# Mutating a nanobody against a plasmid maintenance system killer protein

The target was a bacterial plasmid maintenance system killer protein. The site combined a largely acidic strand near its C-terminus with neighbouring loops, and the binder was a 115-residue nanobody (VHH).

Target sequence: MIRSFLDKDTEAVWERKFVKKFGPDLSKTAYRKLVVLNAATTLNDLRVPPGNRLEKLVGDRAGQHSIRINDQWRICFTWDATNADDVEIADYH

Starting nanobody: QLQLVESGGGLVQAGGSMRLSCAASRNIVNYVMGWHRQAPGKQRELVAKIIFDRIVYADSVKGRFTISRDNTKNTVYLQMNSLKVEDTAVYYCAAREAGKSDLYWGQGTQVTVSS

Here is the predicted structure of the unmutated complex.
């Protein structure tokens, strides 16, 4: 389950508020991915659907994972037992 | 473009203390600010990072180092206490805007801990 968001824009998408920098299409797709993330009880749950492209991150994001929204955008998060923390919609272009 | 300038490095005796500063060229409220270090012949490693009320430390520095920020001065600090010879490294300030993937780096400041 999602316990925390890194930033207010990501939290606003979860709350179904308008976020200008994302626009309606990205916000809709991101929300659907956040629902999947919130429903997950293990990291392996996030390997389905395979389009999530679950990835362990490195460098300054060591200890984080991501799931794909599209070719440009990902959801990054820390995983702790059954929960996601510091959930962030990030521009990976 | 965000620019970062570190200061406060130098030579210190083992067991001593030192405070590093990182001045940012613009507002840092929405940035993940961090300190990384690179010892000779080793990979650069995260030391500490801060965004809003969230702080993460590397296990090797917990209880000895404290990261803090002053958003009114666009400055991030690293208070280093109980320094050990193995803390000797170049310390880099790093910044990443929340929601972005690109990192901005400072030039680094040398910290040398002598026995």
């Amino acid at each position: 389950m999602i316990r925390s968001f890194l930033d207010k824009d990501t939290e606003a998408v979860w709350e179904r508020k308008f976020v200008k920098k994302f626009g309606p299409d990205l916000s809709k797709t991101a929300y659907r991915k956040l629902v999947v993330l919130n429903a997950a009880t293990t990291l392996n749950d996030l390997r389905v659907p395979p389009g999530n492209r679950l990835e362990k991150l490195v460098g300054d994001r060591a200890g984080q994972h991501s799931i794909r929204i599209n070719d440009q955008w990902r959801i990054c998060f820390t995983w702790d037992a059954t929960n996601a923390d510091d959930v962030e919609i990030a521009d990976y272009h | 473009q965000l620019q970062l300038v570190e200061s406060g490095g130098g030579l210190v005796q083992a067991g001593g203390s030192m405070r590093l500063s990182c001045a940012a060229s613009r507002n840092i409220v929405n940035y993940v600010m961090g300190w990384h270090r690179q010892a000779p012949g080793k990979q650069r490693e995260l030391v500490a990072k801060i965004i809003f009320d969230r702080i993460v430390y590397a296990d090797s520095v917990k209880g000895r180092f404290t990261i803090s920020r002053d958003n009114t001065k666009n400055t991030v600090y690293l208070q280093m206490n109980s320094l050990k010879v193995e803390d000797t490294a170049v310390y880099y300030c790093a910044a990443r805007e929340a929601g972005k993937s690109d990192l901005y780096w400072g030039q680094g400041t040398q910290v040398t801990v002598s026995s």

Numbering runs sequentially along each chain, with no antibody scheme. The target strand included D85, D86, E88 and D91, while the loops supplied L6, D7, the stretch from G59 to Q64, and Y92. The starting nanobody engaged the site mainly through CDR2 and CDR3.

No experiments stand behind these structures or binding outcomes; all are predictions. Each candidate was built from the best design so far and compared with it.

## Candidate 1: G99L

The G99L variant was predicted to bind far less strongly. Binder G99, in CDR3, had used its backbone to hydrogen-bond with target E88 and the backbone of D91. With leucine there, the nanobody could not be placed reliably. A bulky, nonpolar side chain plausibly fitted badly where the loop ran so close to a polar strand.

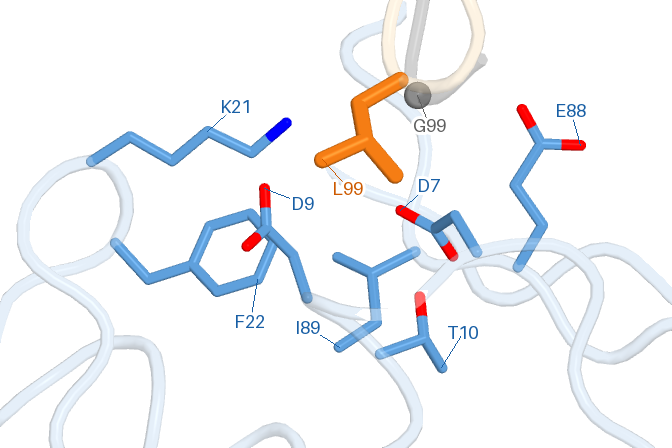
G99L overlaid on the earlier pose near target D7, K21, F22 and E88, with the old side chain gray, the new one orange and target residues blue. Here and below, any dashes link polar atoms that lie close in one sampled model; the text counts only contacts that most of the models share.

## Candidate 2: A98I

A98I stabilized the modelled complex. Alanine at this CDR3 position had only grazed target D7, K21 and E88, whereas isoleucine rested against L6 and D7. The larger side chain probably filled spare room and covered some of the hydrophobic surface of target L6. The mutation was carried forward.

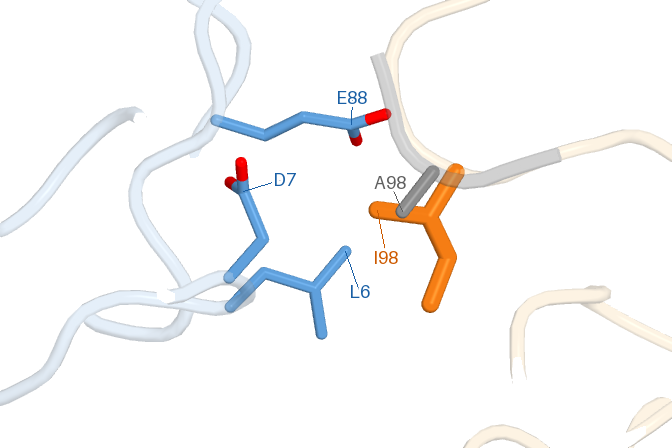
A98I with target L6, D7 and E88.

## Candidate 3: F52G/S101N

With F52G/S101N in place, the binder was predicted to outperform the best design so far by a wide margin. In CDR3, S101 had hydrogen-bonded to the backbone of target D91. Asparagine bonded to target R61 instead, a suitable partner for its amide oxygen, and stayed against Y92.

In CDR2, glycine gave up the phenylalanine's packing against target L6, and binder I51 replaced R54 in lying against target D86. Removing the ring may have let the loop settle differently, but the two contributions could not be separated here. Both mutations were kept.

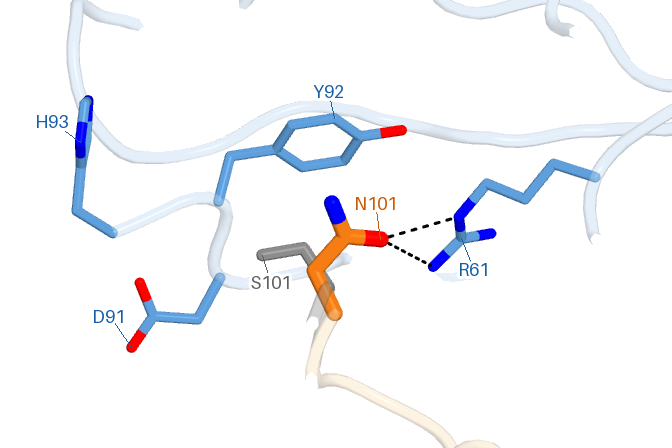
S101N with target R61, D91, Y92 and H93.

## Candidate 4: I51V

The computed outcome of I51V was a loss of binding. Isoleucine in CDR2 had spanned target L6 and D86, but valine, one carbon shorter, held only L6, and binder R54 returned to pack against D86. Binder K49 also lost its hydrogen bond to the target A62 backbone. The extra reach of isoleucine seemed to help seat CDR2, and I51 stayed.

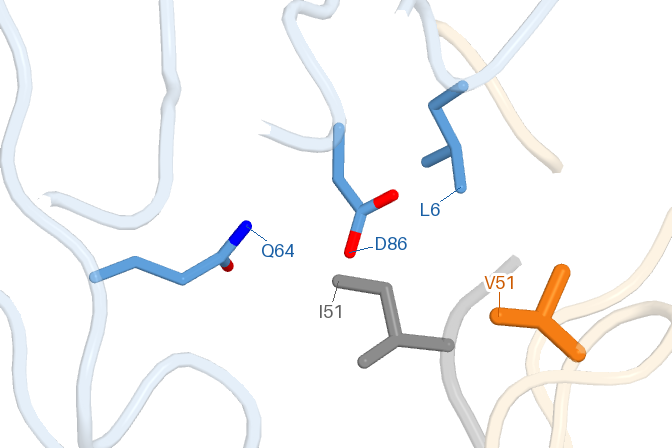
I51V with target L6, Q64 and D86.

## Candidate 5: N101H

Once N101H was introduced, the binder was expected to hold the target more loosely. Histidine remained against target Y92 and made a backbone-to-backbone hydrogen bond with D91, but the asparagine's bond to R61 disappeared. That trade suggested that target R61 was the more valuable partner for this position.

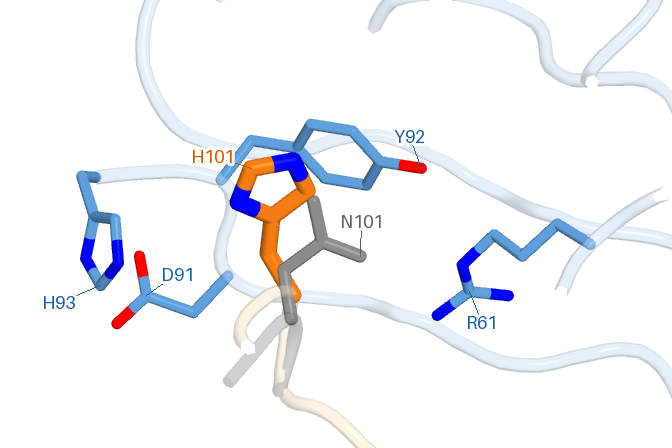
N101H with target R61, D91, Y92 and H93.

## Candidate 6: G52F/L103V

The G52F/L103V variant bound less strongly in the predictions. The restored phenylalanine only brushed target L6, and binder I51 lost its contact with target D86. In CDR3, valine lay against target D60 as leucine had. The altered CDR2 contacts offered one explanation, although a cost from the shorter side chain at binder position 103 could not be excluded.

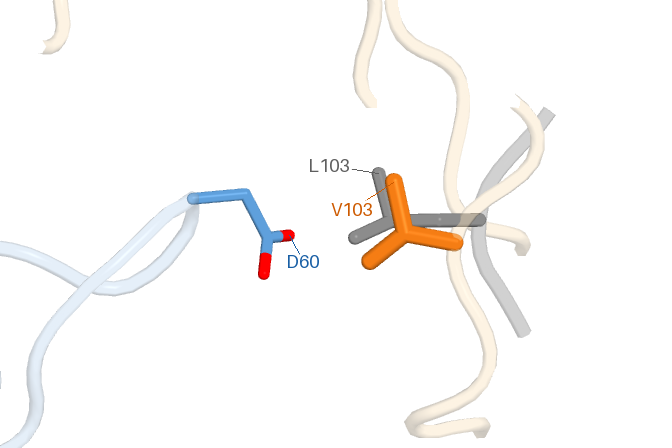
L103V with target D60.

## Candidate 7: N101I

N101I greatly destabilized the modelled complex. Isoleucine preserved the packing with target Y92, but its hydrocarbon side chain could not hydrogen-bond to R61. Unlike the histidine variant, it also made no bond to target D91, which may explain the larger loss. Packing alone appeared insufficient at this position.

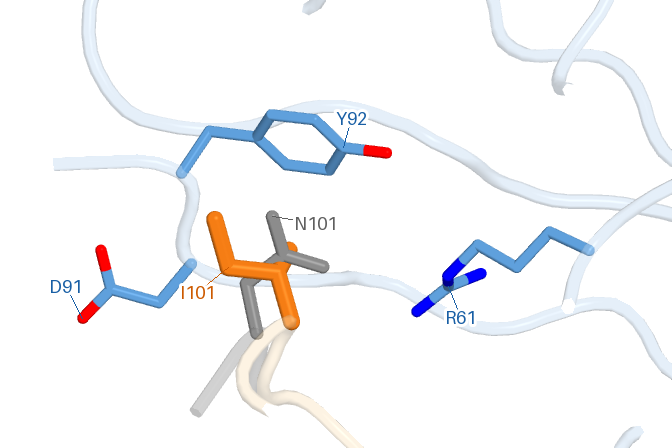
N101I with target R61, D91 and Y92.

## Candidate 8: G52F/G99N

With G52F/G99N in place, the binder roughly matched the best design so far in predicted binding. N99 kept the glycine's backbone bonds to target E88 and D91, added hydrogen bonds to D7, K21 and the I89 backbone, and touched F22. Binder F52 again made only slight contact with target L6, while I51 came away from target D86.

A helpful asparagine may have offset an unhelpful phenylalanine, but G99N was never tested alone. Neither mutation was kept.

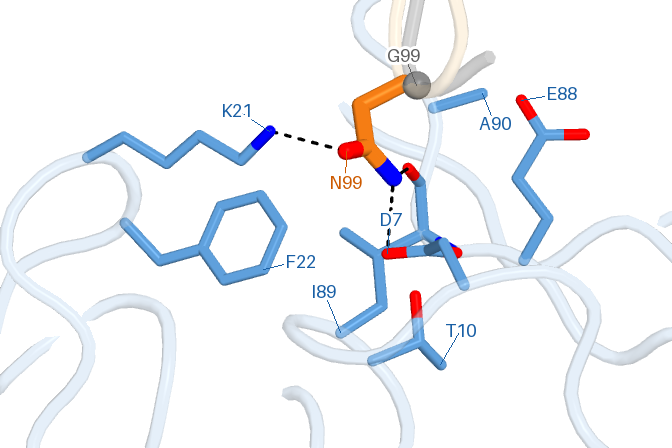
G99N with target D7, K21, F22, E88 and I89.

## Candidate 9: V32L/R96Q

The predicted outcome of V32L/R96Q was a large loss of binding, with no dependable pose. Binder V32, in CDR1, had merely skimmed target L6. R96, in CDR3, had formed salt bridges with target D60 and E88 and lain against R61 despite their like charges. Neutral glutamine cannot make those bridges, so R96Q was the likelier cause, though crowding by leucine remained possible.

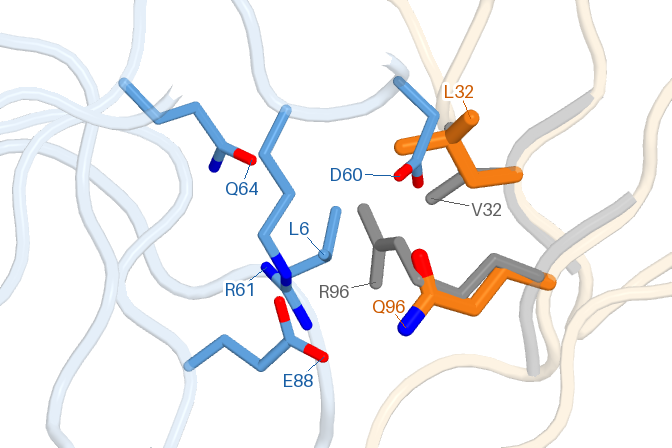
R96Q and V32L overlaid on the earlier pose, with target L6, D60, R61, Q64 and E88.

## Candidate 10: I98L

Once it carried I98L, the binder gripped the target more loosely in the model. Leucine still met target L6 and D7, but missed E88, which isoleucine also touched in the best design so far. Since the two side chains are isomers, the position of the branch probably mattered more than size.

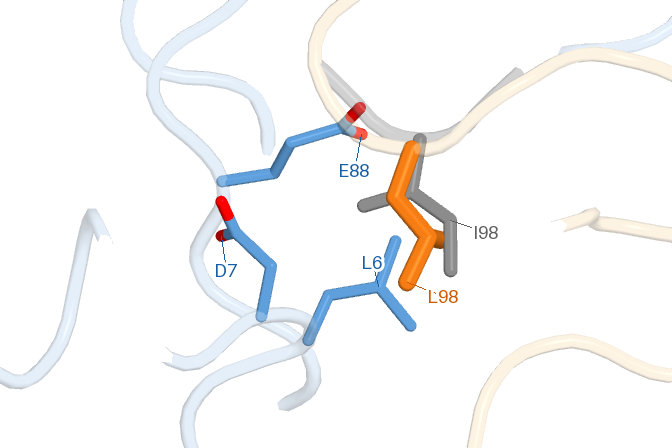
I98L with target L6, D7 and E88.

## Candidate 11: G99A

The G99A variant was predicted to bind less strongly. Both backbone hydrogen bonds, to target E88 and D91, survived, but neighbouring binder I98 lost its packing against target E88. Even a methyl group may have nudged the loop, without offering the compensating polar contacts that asparagine had made.

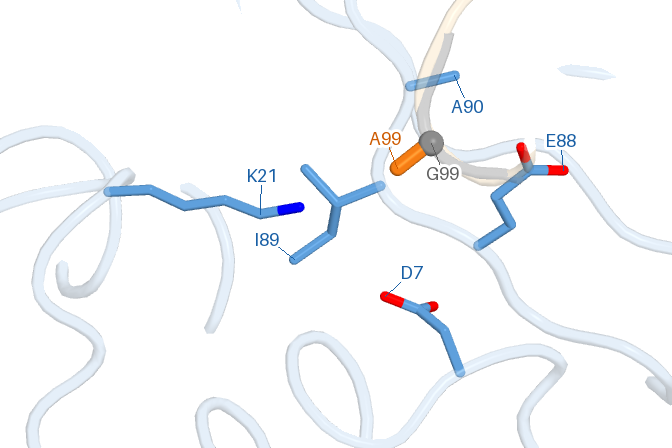
G99A with target D7, K21, E88, I89 and A90.

## Candidate 12: V56F

V56F stabilized the computed complex. Valine at this CDR2 position had made no lasting contact, whereas phenylalanine reached target A62 and G63. Such small residues leave the backbone exposed, which probably gave the ring a surface to lie on. Binder I51 also gained contact with target Q64. V56F joined A98I, F52G and S101N in the best design so far.

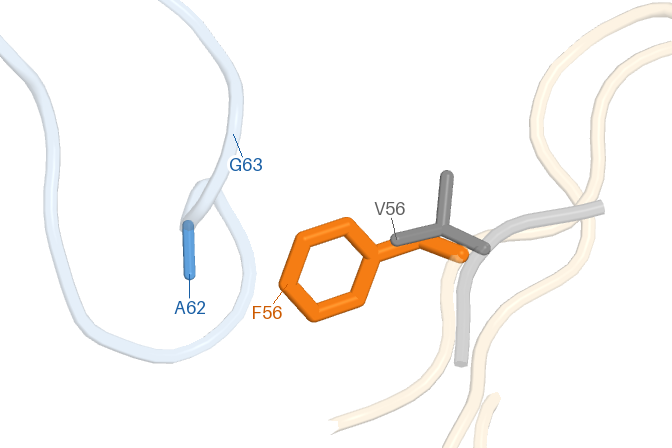
V56F with target A62 and G63.

## Candidate 13: K49E/I98R

With K49E/I98R in place, predicted binding fell far below that of the best design so far. Binder K49, in CDR2, had hydrogen-bonded to the backbone of target D60 and A62, and I98 had packed against target L6, D7 and E88.

The variant took a different pose, in which E49 contacted target R16 and Y31, and R98 paired with target E15. These new contacts included salt bridges, but more likely signalled a disrupted original interface than a useful alternative. Neither mutation could be blamed alone.

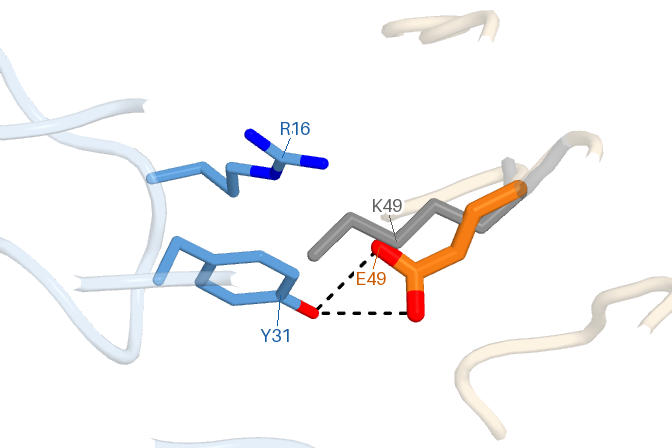
K49E with target R16 and Y31, showing the previous binder overlaid on the new pose.

## Candidate 14: K49D/K100Q

The computed outcome of K49D/K100Q was a severe loss of binding, and no reliable complex emerged. Aspartate could not donate the lysine's hydrogen bonds to the target D60 and A62 backbone, and it would bring negative charge near D60. Binder K100 had bonded to target R61 through its backbone, which glutamine could in principle preserve. That made K49D the stronger suspect, although both mutations removed positive charge beside an acidic site.

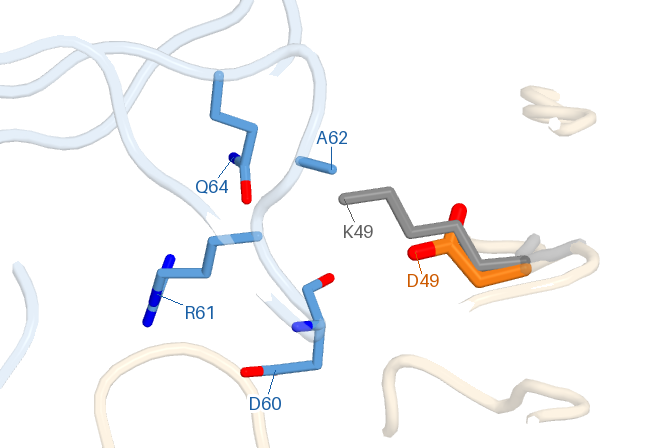
K49D overlaid on the earlier pose, with target D60, R61, A62 and Q64.

## Candidate 15: L103Y

Once L103Y was introduced, the binder was expected to bind more loosely. Tyrosine kept the leucine's packing against target D60 and added a hydrogen bond to its backbone. Binder H36 and W105 also gained interactions with that aspartate, but binder R96 lost its salt bridge to it. The new contacts apparently did not repay the loss of that charge pair.

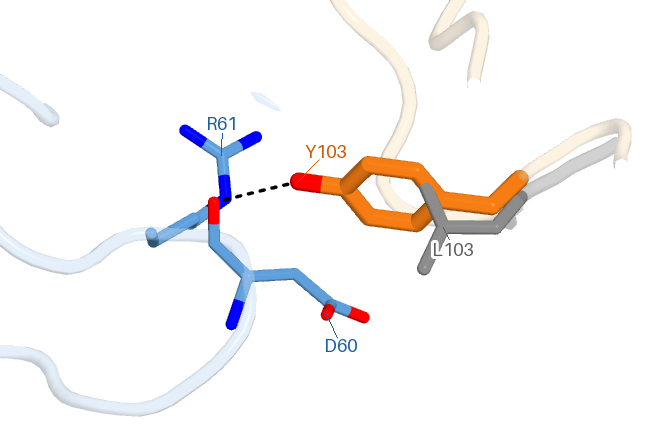
L103Y with target D60 and R61.

## Candidate 16: K49S

The K49S variant was predicted to bind far less strongly. Serine made no persistent contact, so the bonds to the target D60 and A62 backbone were gone, and binder I51 came away from target Q64 and D86. This single mutation isolated the lysine's importance. Its long side chain probably delivered an ammonium group to carbonyls that serine could not reach.

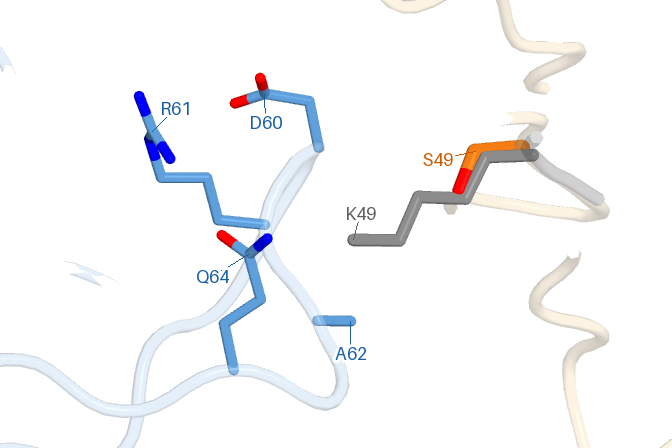
K49S with target D60, R61, A62 and Q64.

## Candidate 17: G52Y/I98L

G52Y/I98L destabilized the modelled complex. Tyrosine hardly engaged target L6, and binder I51 lost its packing with target L6, Q64 and D86, while binder R54 picked up contacts in that area. Leucine again missed target E88. Because I98L had been unfavorable alone, the tyrosine's share of the loss was unclear.

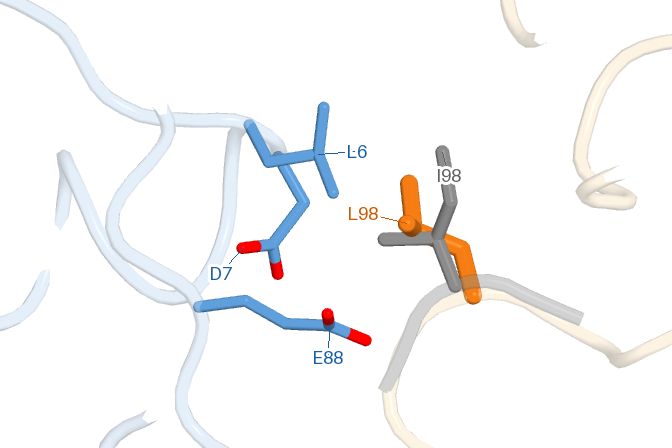
I98L with target L6, D7 and E88.

## Candidate 18: G52V

With G52V in place, the binder fell well short of the best design so far, a large predicted loss. Glycine had lightly touched target L6 and D86, but valine held no consistent contact. Binder I51 lost target Q64 and D86, and I98 lost target E88. A beta-branched residue restricts the backbone, so valine may have prevented a CDR2 shape that glycine allowed.

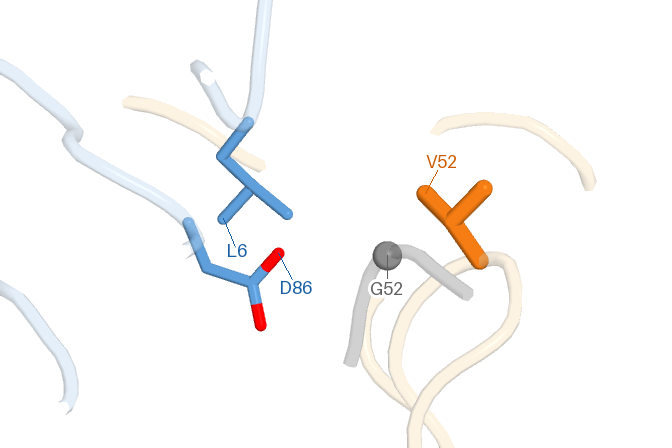
G52V with target L6 and D86.

## The best design: F52G/V56F/A98I/S101N

Candidate 12 ranked best overall. Its predicted binding was far better than that of the starting nanobody, and its interface was modelled with confidence.

Final sequence: QLQLVESGGGLVQAGGSMRLSCAASRNIVNYVMGWHRQAPGKQRELVAKIIGDRIFYADSVKGRFTISRDNTKNTVYLQMNSLKVEDTAVYYCAAREIGKNDLYWGQGTQVTVSS

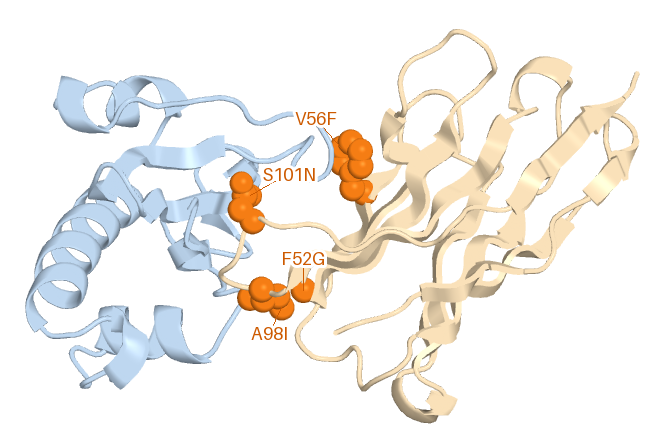
The whole final complex, with the target pale blue, the binder pale orange and the side chains that differ from the start as orange spheres.

## What this target wants from a binder

The predictions favored long, positively charged side chains at this acidic site. Binder K49 bonded to the backbone of target D60 and A62, R96 bridged target D60 and E88, and R54, which was never mutated, paired with target D85 and D86.

Around those charges, they favored hydrophobic residues of particular shapes: isoleucine at binder positions 51 and 98 against target L6, phenylalanine at 56 over target A62 and G63, and leucine at 103 beside target D60. Binder position 101 did best with asparagine, which reached target R61 while touching Y92. Glycine was the safest choice at binder positions 52 and 99, although asparagine at 99 remained an open possibility.

The changes to avoid, by these predictions, were shortening K49 or reversing its charge, disturbing the R96 salt bridges, trimming or reshaping either isoleucine, adding bulk at 52, and placing nonpolar side chains at 99 or 101.